The starting design was a 69-residue minibinder set against 1-acyl-sn-glycerol-3-phosphate acyltransferase from a Clostridiales bacterium. All structures and binding effects described here were computed, and none was measured.

Target sequence: MNAERQRKPRTWFYQFARLLLTPILALIYPCKLIGRENIDLQEPFILISNHQSMMDPLLLAIKFKRYEIHFIGKRELTSFKPLKWIVNHLHMVAVSRKASDLSAMRAATAVLREGHVLGIFPEGTRMHGVPMASIESGTSLIALRTHVPLLPVYITKRPKPFRWLKMVVAPPIPYEDLVGENVDKGASDELTKRIQRVYADLHEKYNKKTSVE

Starting binder sequence: QSPIYDGTLPSGVAIDKDEYGDLYLSDGKNFVSSPIDEKAFKVFLKRANKMKTLDEVMALVNKVEKELQ

In silico complex, binder last:
């Protein structure tokens, strides 16, 4: 009751930091946003993205400027002191792997139940090659437990300084037919397969090398 | 709301129950979830030590919920 209302986001800090960082990051990491019409969602929702760089959360944060995204990601962003300060003001949730990750999943669902946007990289690690080829079922569990929209974002290549990249936003992934009282392995596996299909299609469409083969 | 629970069964299956009455189970690779009330949770815990796999633990949750319906 009262505990669920004690969290106060540091909205002014987040918005101010984003305002200052946006022109700098836009200059260094030029990024074209495709599919902006799909970003008309009311909070809460889950933003999922393939993971190619430690800059990915920052690039997503500046491109989704109407939202404050709470990320679930690896700890490497928390170990670099200037980025650690930024991460603390971007609502990052550091996760450790293995069975203790249940507390991280509880924290992730709490973010959504409090009405916030949750950012997840379902791959769990940065991967080369086909996006989402191997993903953990944790993203599917969180979505099926909370029943919020699931918005896929595809980052076409690793961000590099002064090199253009594309960030593609696809329509929310439909999964209402999988929703039930329980989240079992069958429903979780099916939603995971839908996520993988969406990213395979996006990869083929926006990766000219794949279309040659 | 409901008391929080955090533990691991002898089988290695991890259990987490939040204050909203949602039960989370994992064997390290797979994650499953079910709502559970406090009465059913206590019955579940008494029987869960006999279970050896995540599938068996989840089946027990469903069985206990049906029994207390």
């Amino acid at each position: 009751m009262n505990a669920e209302r004690q969290r106060k986001p540091r909205t002014w800090f987040y918005q101010f930091a984003r305002l200052l960082l946006t022109p700098i990051l836009a200059l260094i990491y030029p990024c074209k946003l495709i599919g902006r019409e799909n970003i008309d969602l009311q909070e809460p929702f889950i933003l999922i993205s393939n993971h190619q760089s430690m800059m990915d959360p920052l690039l997503l944060a500046i491109k989704f400027k109407r939202y404050e995204i709470h990320f679930i990601g690896k700890r490497e962003l928390t170990s670099f002191k200037p980025l650690k300060w930024i991460v603390n003001h971007l609502h990052m949730v550091a996760v450790s792997r293995k069975a203790s990750d249940l507390s991280a999943m509880r924290a992730a669902t709490a973010v959504l139940r409090e009405g916030h946007v949750l950012g997840i990289f379902p791959e769990g690690t940065r991967m080369h090659g086909v996006p989402m080829a191997s993903i953990e079922s944790g993203t599917s569990l969180i979505a099926l437990r909370t029943h919020v929209p699931l918005l896929p974002v595809y980052i076409t290549k690793r961000p590099k300084p002064f090199r253009w990249l594309k960030m593609v936003v696809a329509p929310p992934i439909p999964y209402e037919d999988l929703v039930g009282e329980n989240v079992d392995k069958g429903a979780s596996d099916e939603l995971t397969k839908r996520i993988q299909r969406v990213y395979a299609d996006l990869h083929e469409k926006y990766n000219k090398k794949t279309s040659v083969e | 709301q409901s008391p929080i629970y955090d533990g691991t069964l002898p089988s290695g299956v991890a259990i987490d129950k939040d204050e909203y009455g949602d039960l989370y189970l994992s064997d390290g690779k797979n994650f499953v979830s079910s709502p559970i009330d406090e009465k059913a949770f206590k019955v579940f815990l008494k029987r869960a030590n006999k279970m050896k796999t995540l599938d068996e633990v989840m089946a027990l949750v469903n069985k206990v919920e049906k029994e207390l319906q």

The binder laid its strands across a helical face of the target. Binder residues Ala14, Asp16, Tyr24, Ser26 and Phe31 gathered around the target's Leu102. Asp16 also formed a salt bridge with target Arg106, while binder Asp22 paired with target Arg113 and Arg145. Alongside, the binder's fourth strand followed a target loop, joining backbone to backbone through binder Ser33 and target Val183.

## Round 1: P35S

The P35S substitution was predicted to be neutral with respect to affinity for the target. Pro35, on the binder's fourth strand, had rested against target Glu181. Serine instead hydrogen-bonded to target Arg145, as did the backbone of binder Ser34, while binder Asp22 stopped packing against that arginine. The gains and losses may have cancelled, and the starting design was kept.

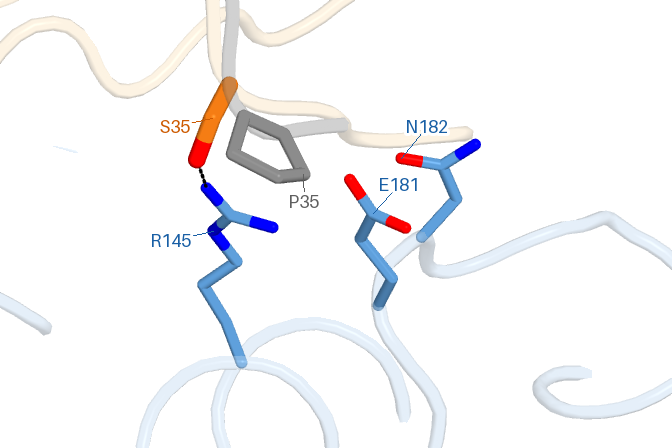
P35S beside target Arg145, Glu181 and Asn182, with the old side chain in gray, the new one in orange and target residues in blue. In every panel, a dashed line is a polar contact in that particular model; some don't hold up in repeat predictions, and the text doesn't count them.

## Round 2: E65K

Following E65K, predicted affinity increased relative to the starting design. Glu65, on the binder's second helix, had made no lasting contact with the target, whereas lysine formed a salt bridge with target Glu181. Replacing a like charge with an opposite one on a long, flexible side chain probably explained the gain. E65K was carried forward.

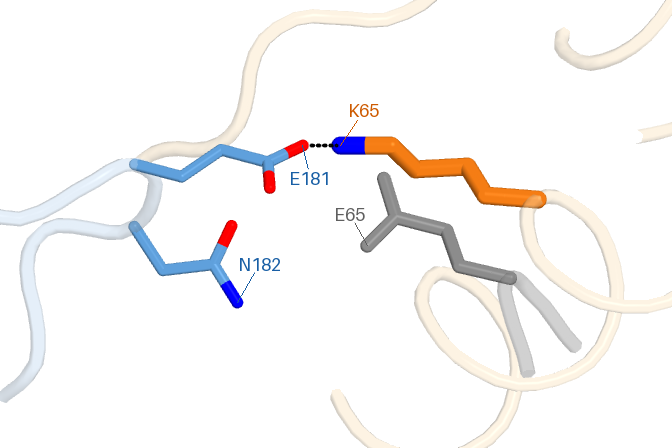
E65K with target Glu181 and Asn182.

## Round 3: L25F

With L25F present, the binder's modelled hold on the target stayed about the same as in the best design so far. Leucine and phenylalanine at this third-strand position both only grazed target Leu102, so the larger ring apparently found little more to cover. Binder Phe31 picked up a contact with target Gly138, to no evident benefit, and Leu25 stayed.

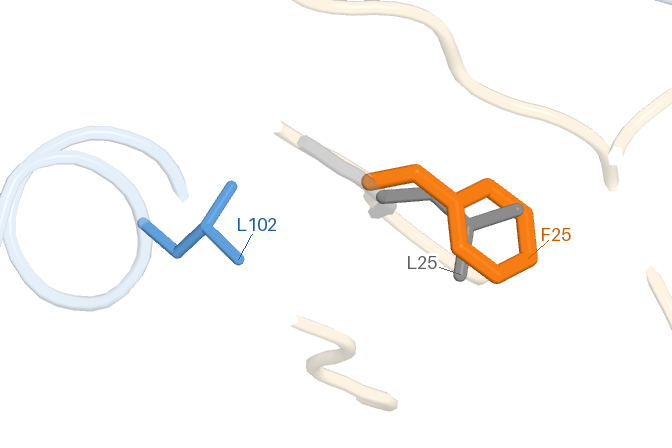
L25F with target Leu102.

## Round 4: K17D

Against the target, K17D made for a worse predicted binder than the best design so far. Both side chains, on the second strand, merely brushed target Arg106, so the contacts did not explain the loss. One possibility is that aspartate, a poor strand former, was unwelcome between the binder's acidic Asp16 and Asp18. The mutation was dropped.

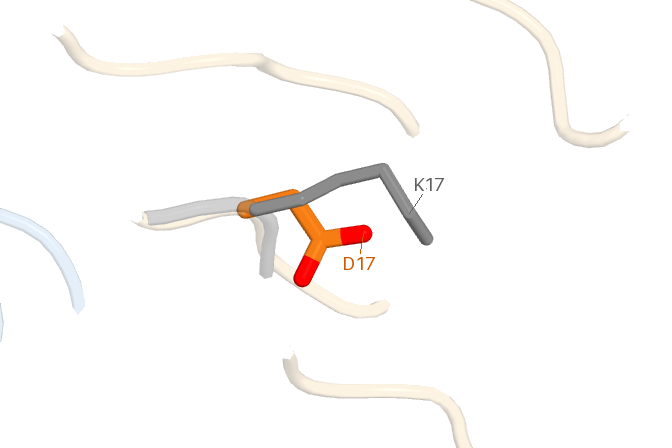
K17D on the binder, with no target residue near enough to be drawn.

## Round 5: Y24E

Modelling suggested that, upon Y24E, the binder lost a great deal of affinity. From the third strand, Tyr24 had hydrogen-bonded to target Thr109 and lain against Thr109, Leu141 and Arg145. With glutamate, the binder could not be placed reliably on the target. A smaller, charged side chain probably could not replace a ring that covered nonpolar surface while presenting a hydroxyl. Tyr24 was retained.

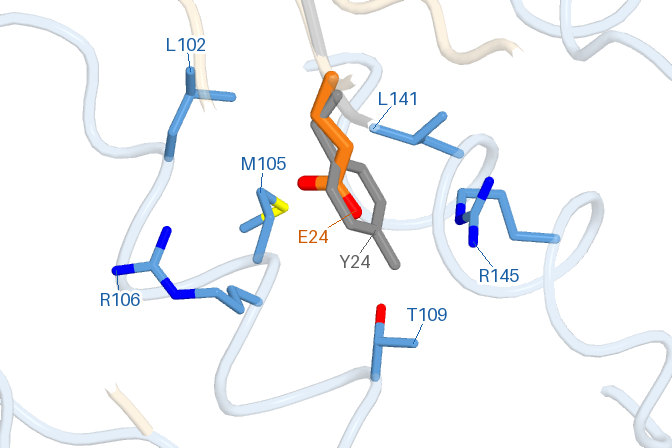
Y24E among target Leu102, Met105, Arg106, Thr109, Leu141 and Arg145.

## Round 6: D16F and K65N

Together, D16F and K65N were predicted to reduce affinity. On the second strand, Phe16 still lay against target Leu102 and Arg106 but lacked aspartate's salt bridge to the arginine. Asn65 likewise gave up the bridge to target Glu181. Binder Asp18 also lost contact with target Arg106, and binder Tyr24 lost its hydrogen bond to target Thr109. The missing polar interactions were a plausible cause, though neither mutation could be blamed alone. Neither was kept.

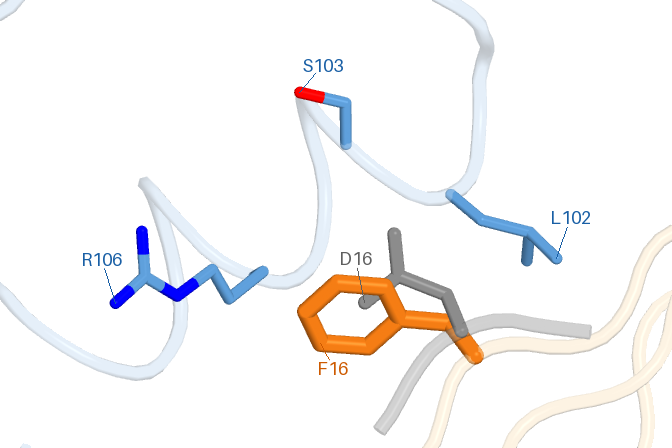
D16F with target Leu102, Ser103 and Arg106.

## Round 7: E19K and F31M

After E19K and F31M, computed affinity rose above that of the best design so far. In a binder loop, Glu19 had formed a salt bridge with target Arg5, whereas Lys19 only skimmed target Glu114. On the fourth strand, Met31 preserved phenylalanine's contacts with target Leu102 and Met105 and exchanged Asp101 for Leu141.

Flexible methionine may have fitted this hydrophobic patch better, or lysine may have suited the nearby acid, but their effects were not separated. Both were carried forward with E65K.

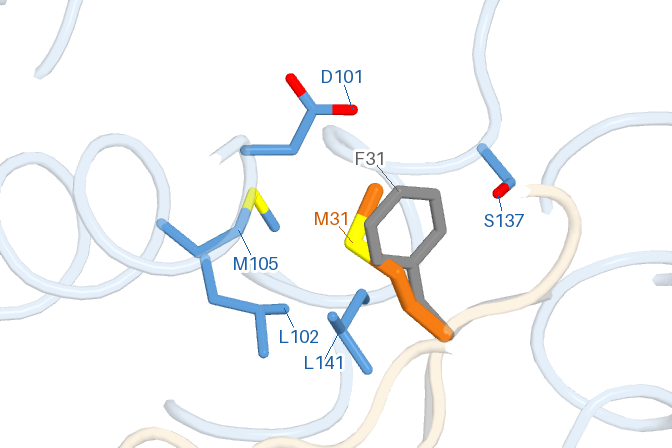
F31M with target Asp101, Leu102, Met105, Ser137 and Leu141.

## Round 8: N30I and V32L

With N30I and V32L in place, the binder's grip was expected to loosen sharply. Asn30, in a binder loop, had leaned on target Lys185, and Val32, on the fourth strand, on target Asp184. The variant had no dependable bound arrangement from which to read new contacts. The changed side-chain shapes might have disturbed the strand's approach to the target loop, and either mutation could have been responsible. Both were discarded.

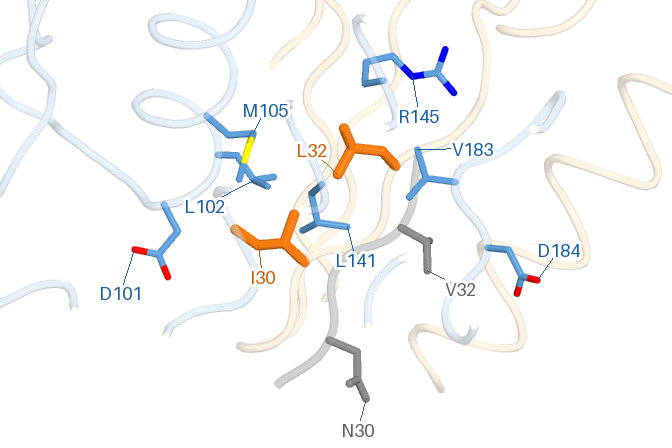
V32L and N30I with target residues including Met105, Leu141, Val183 and Asp184.

## Round 9: D16N and M51E

D16N and M51E made for an essentially unchanged binder in the prediction. Asn16 stayed against target Leu102 and Arg106, replacing the salt bridge with a hydrogen bond to the same arginine. Binder loop position 51 had no persistent target contact with either side chain. This suggested that a neutral polar group could serve at position 16. Neither mutation was adopted.

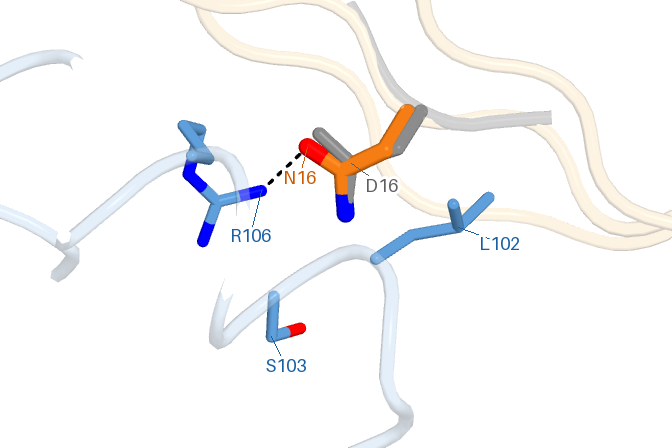
D16N with target Leu102, Ser103 and Arg106.

## Round 10: K65I

Modelling indicated that K65I cost the binder much of its affinity. Isoleucine lost the salt bridge to target Glu181 and made no stable contact in return. Glutamate and asparagine had also failed to engage the target from here, supporting the inference that the positive charge mattered, although the lost bridge may not explain the full size of the drop. Lys65 remained.

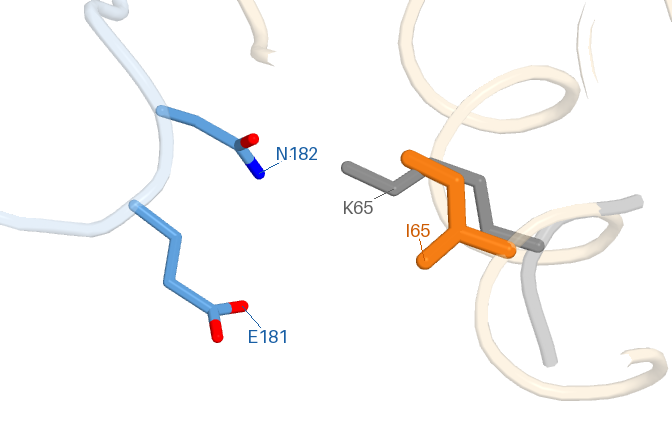
K65I with target Glu181 and Asn182.

## Round 11: D18S

The D18S substitution was predicted to enhance affinity over the best design so far. On the second strand, serine sat against target Arg106 as aspartate had, and binder Asp22 gained a contact with target Thr109. The smaller, neutral residue may have eased crowding among the binder's acidic groups and let the strands settle, though the contacts offered only a partial explanation. D18S was carried forward.

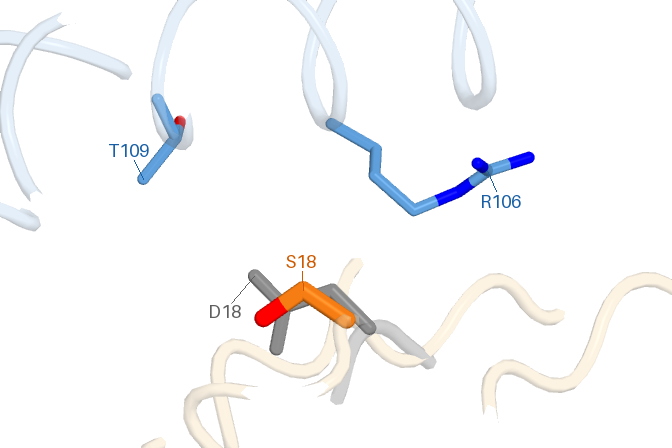
D18S with target Arg106 and Thr109.

## Round 12: D16S and M31S

Predicted affinity was maintained following D16S and M31S, with the new best design as reference. Ser16 still touched target Leu102 and held Arg106 by a hydrogen bond instead of a salt bridge. Ser31 scarcely reached target Leu102, Met105 and Leu141, which methionine had covered.

Elsewhere, binder Asp6 and Lys19 formed salt bridges with target Arg106 and Glu114, respectively, and binder Tyr24 met Arg106. These additions may have offset the lost packing. The pair was not kept.

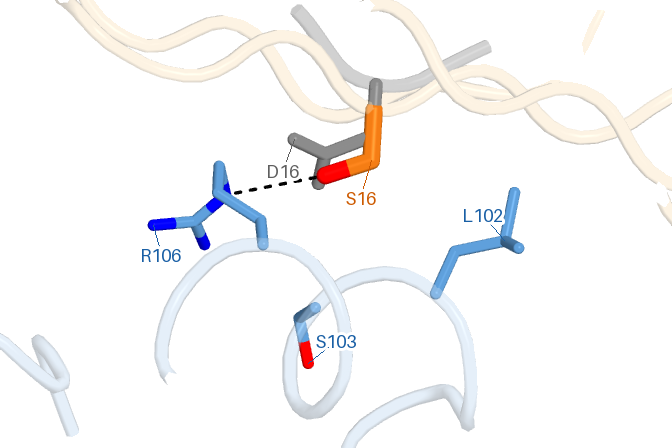
D16S with target Leu102, Ser103 and Arg106.

## Round 13: D16S

With D16S alone, the binder's computed hold remained steady. Serine again hydrogen-bonded to target Arg106, and binder Asp6 again supplied a salt bridge to it, apparently standing in for Asp16. Binder Met31 lost its contact with target Asp101. Comparison with round 12 suggested that M31S had cost little in this setting. The best design so far kept Asp16.

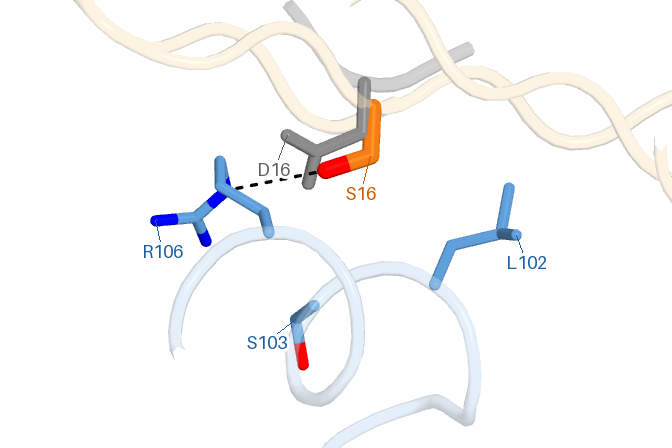
D16S as a single mutation, beside target Leu102, Ser103 and Arg106.

## Round 14: A14K and D16A

A14K and D16A yielded a binder of about the same predicted strength. On the second strand, Lys14 made only glancing contact with target Leu102, where alanine had nestled. Ala16 still met Leu102 but let go of target Arg106. Salt bridges from binder Asp6 to Arg106 and from binder Lys19 to target Glu114 reappeared, and binder Tyr24 pressed against target Thr109, perhaps compensating. Neither mutation was retained.

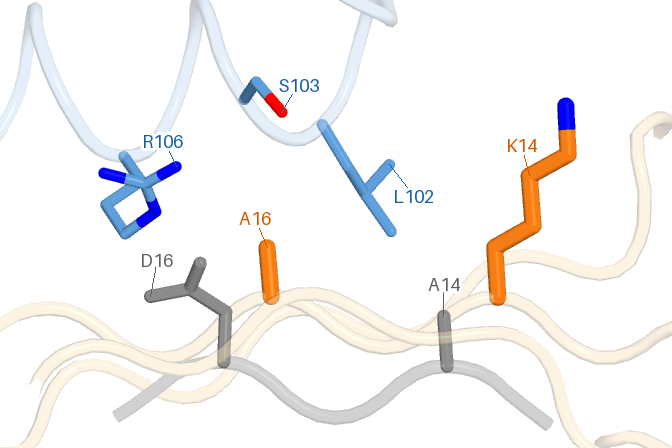
D16A and A14K with target Leu102, Ser103 and Arg106.

## Round 15: N30K

Modelling suggested that, upon N30K, the binder suffered a large loss of affinity. Asn30 had rested against target Lys185, and the variant could not be positioned with confidence. Repulsion between the lysines was possible, but the similar result with uncharged isoleucine, albeit alongside V32L, hinted that the binder loop depended on asparagine's shape or backbone preferences. Asn30 was kept.

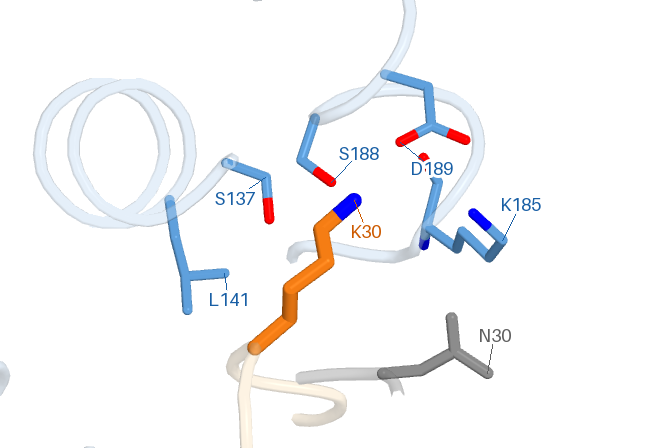
N30K laid onto the earlier design's pose, with target Ser137, Leu141, Lys185, Ser188 and Asp189.

## The best design and what the target favors

The best design overall came from round 11: QSPIYDGTLPSGVAIDKSKYGDLYLSDGKNMVSSPIDEKAFKVFLKRANKMKTLDEVMALVNKVKKELQ

It carried D18S, E19K, F31M and E65K. It was predicted to bind far better than the starting design, and its interface was modelled with confidence.

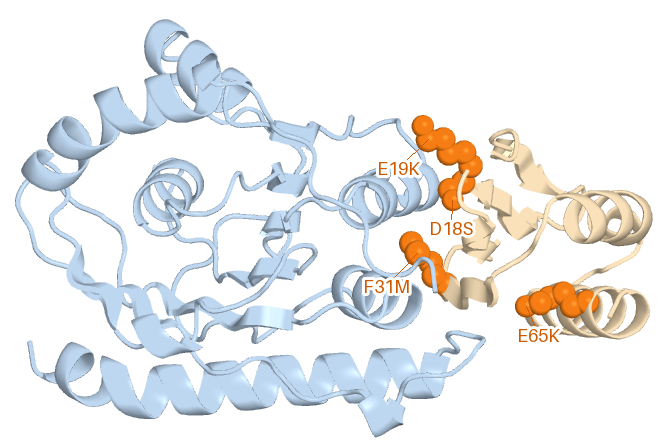
The whole final complex, with the target in pale blue, the binder in pale orange and side chains that differ from the start as orange spheres.

The predictions favored a binder with tyrosine at position 24, covering the target's helical face and hydrogen-bonding to Thr109, and lysine at 65, pairing with target Glu181. They also favored asparagine at 30, beside target Lys185 and just ahead of the strand that joins the target loop. Binder Asp22 paired with target arginines, and binder Ser33, Ser34 and Asn62 hydrogen-bonded to that loop, but these positions were never varied.

Near target Arg106, the predictions preferred serine to aspartate at binder position 18. Position 16 accepted small or polar residues, with the arginine keeping a polar partner in each case. Methionine at 31, introduced with Lys19, covered the target's hydrophobic patch, although serine was tolerated alongside D16S. The changes to avoid, according to the predictions, were an acid at 17 or 24, lysine at 30 and isoleucine at 65, along with the combinations D16F with K65N and N30I with V32L.